Amino acid swaps in a minibinder designed against an Azospirillum STAS/SEC14 domain-containing protein

The target was a STAS/SEC14 domain-containing protein from Azospirillum.

Target sequence: MTTAYLVEIKDWGLHVRLQGSLSIDQRDDVARQVEVQCANLGNRGTPWSSLIEFDRFEIADFRPEIVVALMKLARRCGQLRCAVVMTDWHWASVMADAMIAADINDQARIFVQAAGDAADALEEDPAGGMPTDRLARMDSAMAWVLHGGVVPMVSKAA

Starting binder sequence: DELEELLEEFEEKKEKLRKKAKKGKFDEELKEEFRKLFRTSFKKFEKKAKDEDNVVVYFDILP

However plausible, the structures and binding effects described here were all computed rather than measured.

The first mutant changed binder phenylalanine 26 to tyrosine and valine 56 to leucine, both in loops. Phe26 had rested on target Ile100, while Val56 had touched target Gln113 and shared a backbone hydrogen bond with target Ser155. Predicted affinity increased, and both swaps were kept. Tyr26 only grazed target Ile100 and Asn105, whereas Leu56 lay against target Phe111. Reaching this aromatic ring with a longer hydrophobic side chain may have helped, although the two swaps were not separated.

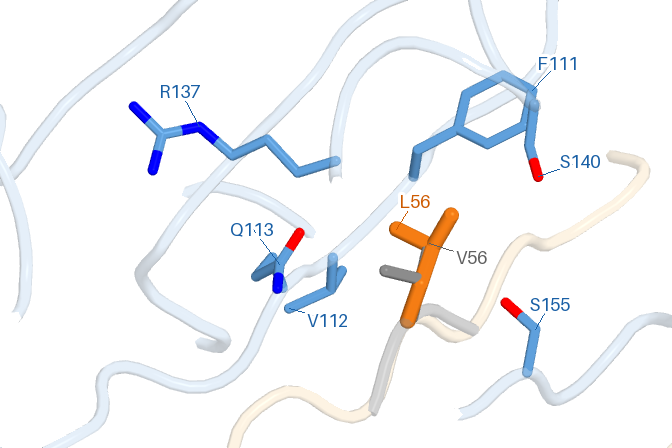
Binder valine 56 (gray) to leucine (orange), with target residues including Phe111, Gln113 and Ser155 in blue. Throughout, dashed lines are the polar contacts of just the one model drawn; the text follows the consensus of the predictions, so the two can differ.

Next, binder glutamate 4 was changed to aspartate and leucine 62 to serine. Glu4, in the first helix, had no stable target contact, and the loop residue Leu62 had leaned on target Asp106. This mutant came out ahead in the prediction and became the best design so far. Asp4 stayed off the interface, while Ser62 kept the contact and added a backbone hydrogen bond with target Asn105. A small polar residue plausibly suited this polar target loop better than leucine did.

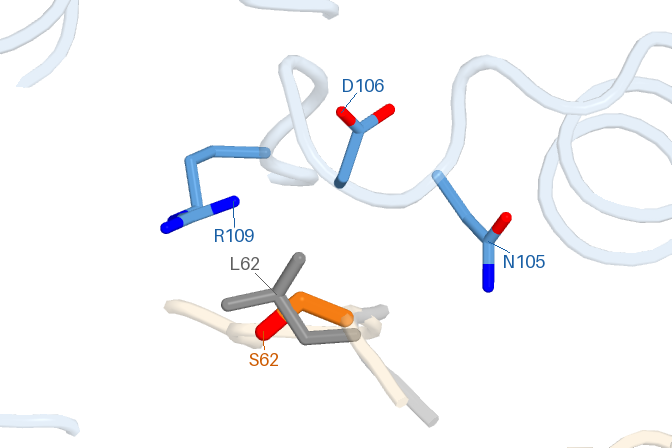
Binder leucine 62 to serine, beside target Asn105, Asp106 and Arg109.

Binder valine 55, a loop residue touching target Lys156, was then changed to proline. The swap was predicted to be beneficial and was retained. Pro55 touched target Val154 as well as Lys156, and binder Asn54 traded a backbone hydrogen bond with target Ala157 for packing and a hydrogen bond at target Ala114. Because its ring restricts the backbone, proline may have held the loop in a shape that positioned its neighbor well.

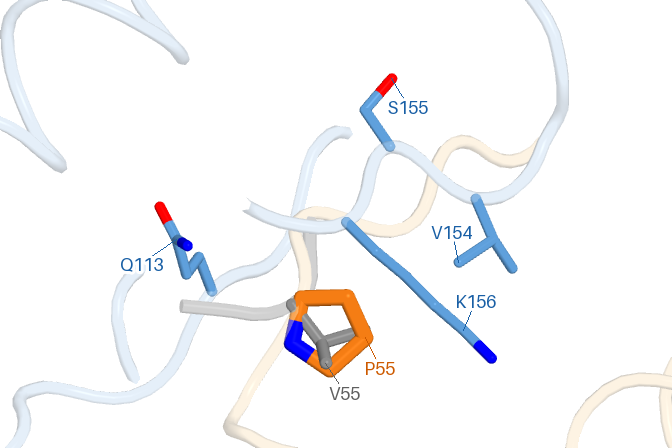
Binder valine 55 to proline, with target Gln113, Val154, Ser155 and Lys156.

On that background, binder proline 55 was changed to glutamine and proline 63 to leucine. Pro55 had contacted target Val154 and Lys156, and the terminal Pro63 had contacted target Asn105 and Asp106. The result was a large predicted loss, so neither swap was kept. Gln55 retained only target Lys156, Leu63 just brushed target Asn105, and binder Asn54 lost its hydrogen bond to target Ala114. Removing the prolines may have loosened the loops at both ends of the binder's strand.

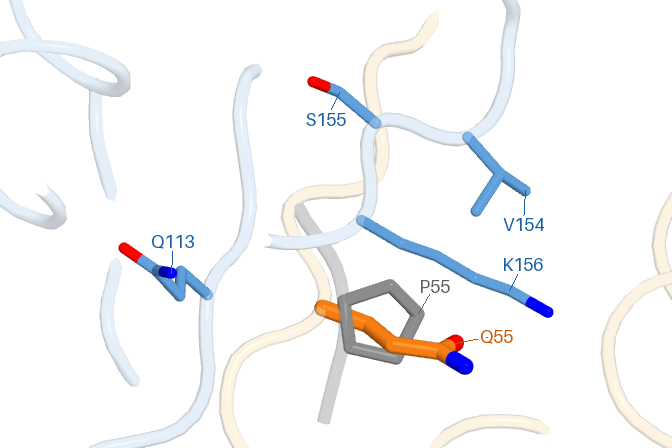
Binder proline 55 to glutamine, with target Gln113, Val154, Ser155 and Lys156.

Another mutant changed binder aspartate 1 to glutamate and leucine 56 to glutamate. Asp1 had marginal contact with target Lys156, while Leu56 had sat against target Phe111, Gln113 and Arg137. Predicted affinity decreased, and the mutant was set aside. Glu1 found no lasting partner, and Glu56 kept target Gln113 but lost Phe111 and Arg137. A carboxylate was probably a poor substitute for leucine beside the aromatic ring, even with an arginine nearby.

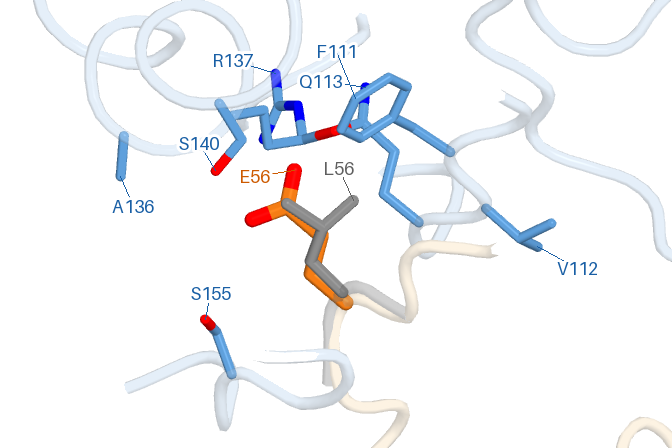
Binder leucine 56 to glutamate, near target Phe111, Gln113, Arg137 and Ser155.

Binder lysine 31 to valine was then combined with proline 55 to tryptophan. Lys31, in the second helix, had lain across target Ile100 and formed a salt bridge with target Asp103; Pro55 had touched target Val154 and Lys156. The pair was expected to reduce affinity sharply and was dropped. Val31 lost the salt bridge and scarcely reached target Ile100, while Trp55 contacted target Trp89, Val112, Gln113 and Ala114. The new aromatic packing apparently could not offset the loss of the charge pair, the proline or both.

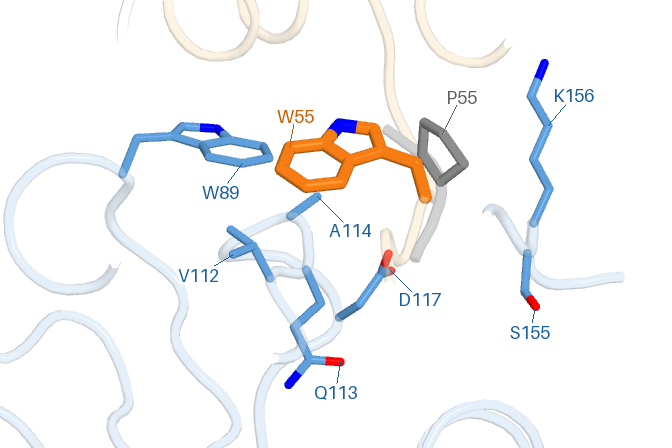
Binder proline 55 to tryptophan, among target Trp89, Val112, Gln113 and Ala114.

In the following mutant, binder lysine 31 was changed to serine and serine 62 to aspartate. Lys31 had engaged target Ile100 and Asp103, and Ser62 had engaged target Asn105 and Asp106. It came out far behind in the prediction and was discarded. The binder could not be placed reliably on the target, so no new contacts could be assigned. Removing a positive charge near target Asp103 while adding a negative one near target Asp106 may have mismatched this acidic loop.

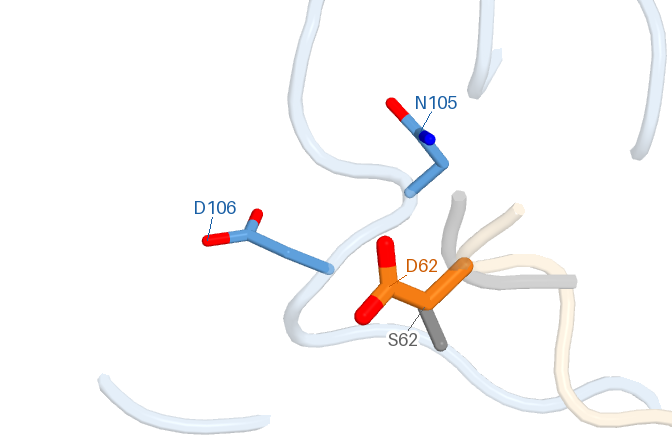
Binder serine 62 to aspartate, with target Asn105 and Asp106.

Two starting residues were then restored by changing binder tyrosine 26 to phenylalanine and proline 55 to valine. Tyr26 had hydrogen-bonded to target Asn105, and Pro55 had rested on target Val154 and Lys156. This was predicted to be deleterious, and tyrosine and proline stayed. Lacking a hydroxyl, Phe26 lost the hydrogen bond. Val55 lost target Val154, and binder Asn54 shifted from target Ala114 back to Ala157, consistent with proline having organized the loop.

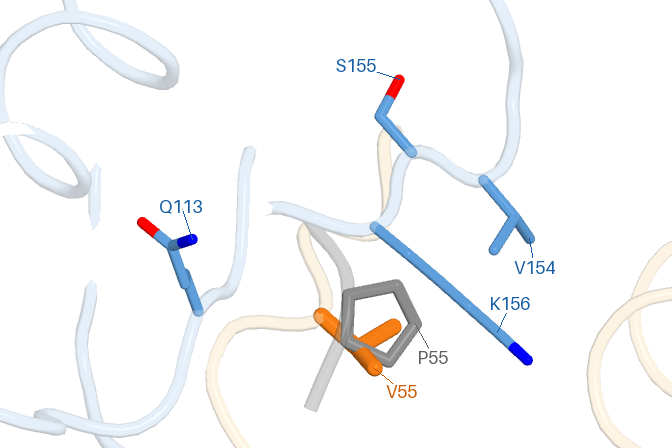
Binder proline 55 to valine, with target Gln113, Val154, Ser155 and Lys156.

Binder valine 57 to isoleucine was paired with isoleucine 61 to methionine. Val57, in the strand, had touched target Trp89 and bonded through its backbone to target Val112. Ile61, in the following loop, had contacted target Met99, Asn105 and Ile110. A predicted gain made this the best design so far. Ile57 kept the same partners, while Met61 additionally reached target Ala96, Ala108 and Arg109, with a backbone hydrogen bond to Ala108. The flexible, unbranched methionine may have fitted better between the target's helix and strand, though Ile57 could also have contributed.

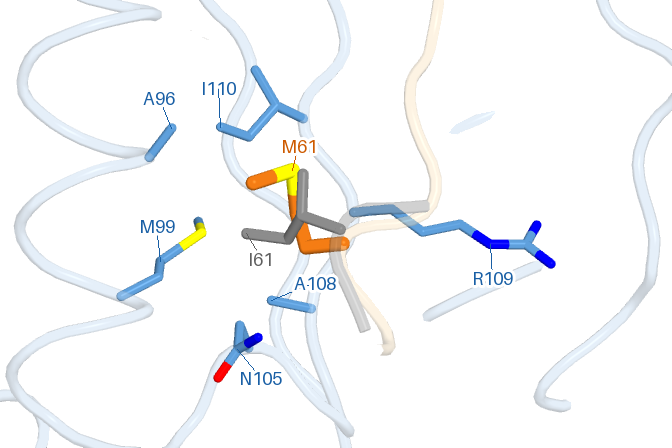
Binder isoleucine 61 to methionine, among target Ala96, Met99, Asn105, Ala108, Arg109 and Ile110.

From this design, binder leucine 7 was changed to alanine and tyrosine 58 to valine. Leu7, in the first helix, had no persistent target contact, and Tyr58, in the strand, had covered target Arg109 and Phe111. Predicted affinity was essentially unchanged, and the swaps were not adopted. Val58 kept target Phe111 and made a backbone hydrogen bond with target Met153, which binder Ala7 and Phe10 now touched. These additions may have balanced the losses, including the contact with target Arg109.

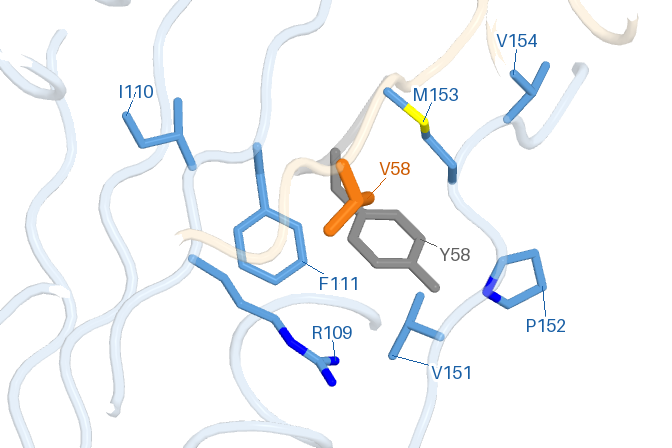
Binder tyrosine 58 to valine, near target Arg109, Phe111 and Met153.

A single swap changed binder glutamate 12 to alanine, at a first-helix position without steady target contact. It was predicted to be neutral and was not carried forward. Ala12 likewise stayed clear of the target, which probably explained why removing the charge mattered so little.

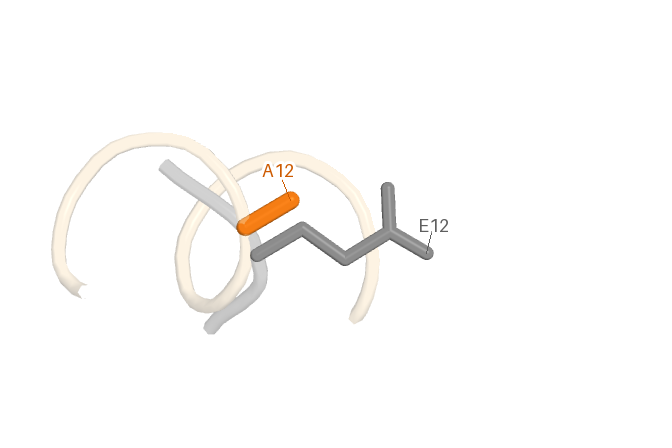
Binder glutamate 12 to alanine, with no target residue close enough to be drawn.

Binder proline 55 to glutamine was next combined with leucine 56 to tryptophan. Pro55 by now only skimmed target Val112, Gln113 and Ser155, while Leu56 lay against target Phe111, Gln113 and Arg137. Predicted affinity decreased greatly, and both swaps were rejected. Gln55 contacted target Ala114 and Lys156, and Trp56 spread onto target Ala136, Ser140 and Ser155. However, binder Asn54 lost its hydrogen bond to target Gln113 and its packing against Ala114. Loop shape may have mattered more than the extent of contact.

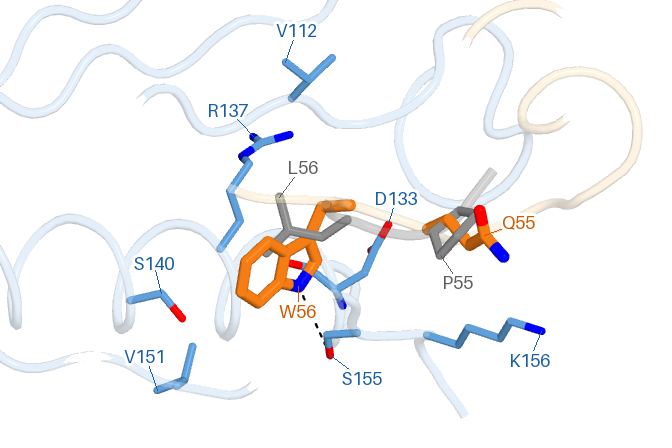
Binder leucine 56 to tryptophan and proline 55 to glutamine, near target Val112, Arg137, Ser140, Ser155 and Lys156.

Binder serine 62 was then changed to tyrosine on its own. Ser62 had shared a backbone hydrogen bond with target Asn105, and its hydroxyl had bonded to the backbone of target Asp106. The swap was expected to reduce affinity, so serine remained. Tyr62 preserved the first bond but replaced the second with simple packing. Its hydroxyl, at the far end of a ring, was presumably too distant to take the place of serine's.

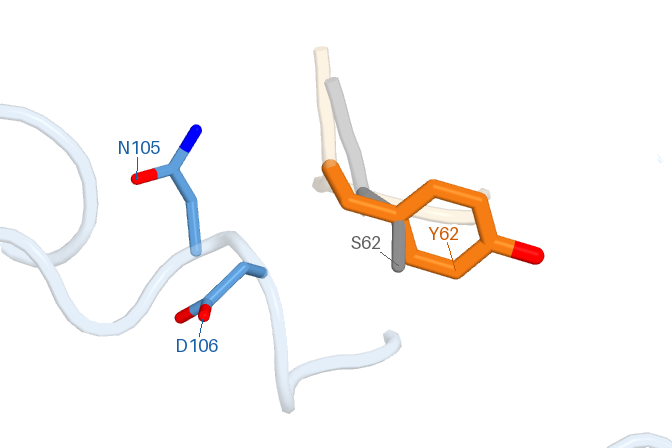
Binder serine 62 to tyrosine, beside target Asn105 and Asp106.

A further mutant changed binder leucine 56 to isoleucine and proline 63 to arginine. Leu56 had contacted target Phe111, Gln113 and Arg137, and Pro63 had rested on target Asp106. The combination was predicted to be strongly deleterious and was not kept. Ile56 exchanged target Phe111 for Ala136. Arg63 formed a salt bridge with target Asp106, but binder Ser62 lost its hydrogen bond to that residue. The new charge pair apparently did not compensate for the disturbance at one or both sites.

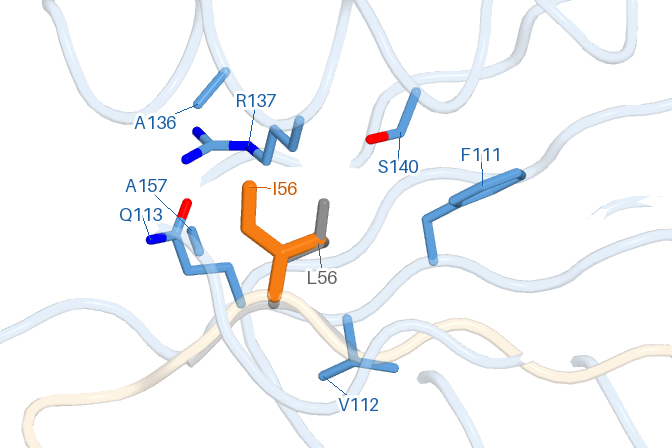
Binder leucine 56 to isoleucine, near target Phe111, Gln113, Ala136 and Arg137.

Binder glutamate 11 to leucine was tested with proline 55 to valine. Glu11, in the first helix, had no regular partner, and Pro55 had lightly touched target Val112, Gln113 and Ser155. The mutant came out behind in the prediction and was set aside. Leu11 grazed target Met153, and Val55 made only glancing contacts. Binder Asn54 lost its packing against target Ala114, again suggesting that proline acted through the shape of the loop.

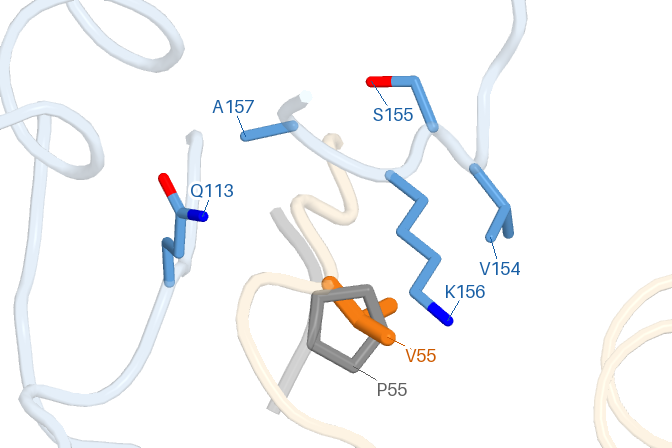
Binder proline 55 to valine, with target Gln113, Val154, Ser155, Lys156 and Ala157.

Binder phenylalanine 42 to leucine was combined with phenylalanine 59 to leucine. Phe42, in the second helix, had lain against target Trp89, Ala92 and Ser93, and Phe59, in the strand, against target Trp89 and Val112. A large predicted loss followed, and both phenylalanines were retained. Leu42 no longer reached target Ala92, and Leu59 kept only its backbone hydrogen bond with target Ile110. The smaller side chains probably left the hydrophobic cluster around target Trp89 underfilled.

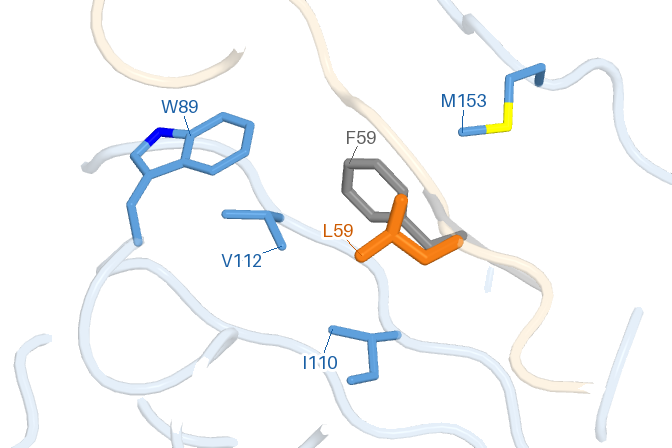
Binder phenylalanine 59 to leucine, with target Trp89, Ile110, Val112 and Met153.

The best design overall was the mutant that introduced Ile57 and Met61, which also carried binder Asp4, Tyr26, Pro55, Leu56 and Ser62 from earlier swaps. It came out far ahead of the starting design in the prediction, and its interface was modelled with confidence.

Final binder sequence: DELDELLEEFEEKKEKLRKKAKKGKYDEELKEEFRKLFRTSFKKFEKKAKDEDNPLIYFDMSP

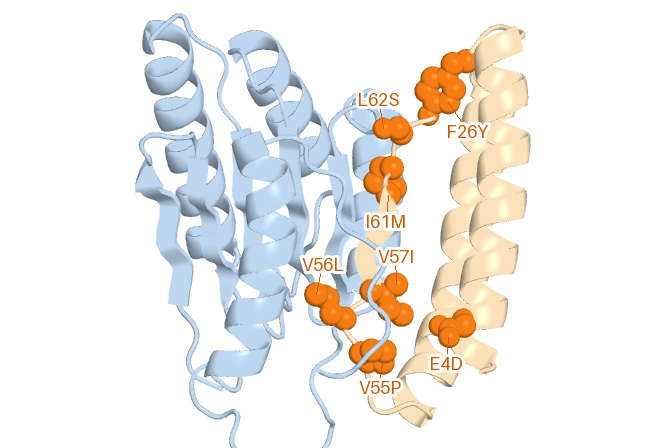
The final complex, with the target in pale blue, the binder in pale orange and side chains that differ from the start as orange spheres.

Taken together, the predictions favored a binder strand paired with the target's strand, through backbone hydrogen bonds from binder Ile57 and Phe59 to target Val112 and Ile110. Around it they favored hydrophobic side chains of particular shapes: aromatic rings at binder positions 42 and 59 against target Trp89, leucine at 56 against target Phe111, and a flexible methionine at 61 between target Met99 and Ile110. The target's polar loop was best matched by a positive binder Lys31 opposite Asp103, a hydrogen-bonding binder Tyr26 opposite Asn105, and a small binder Ser62 bonded to the backbone of Asn105 and Asp106. Prolines were favored at binder positions 55 and 63, while the first helix appeared to contribute little directly.

The predictions disfavored mutants that replaced either binder proline or Lys31, shrank Phe42 and Phe59 together, put glutamate, tryptophan or isoleucine at 56, or put a bulky or acidic residue at 62. Among these preferences, only proline over valine at 55 and serine over tyrosine at 62 were isolated by single swaps; the rest were inferred from pairs. Overall, the predictions favored preserving loop shape and existing hydrogen bonds over adding contacts with larger side chains.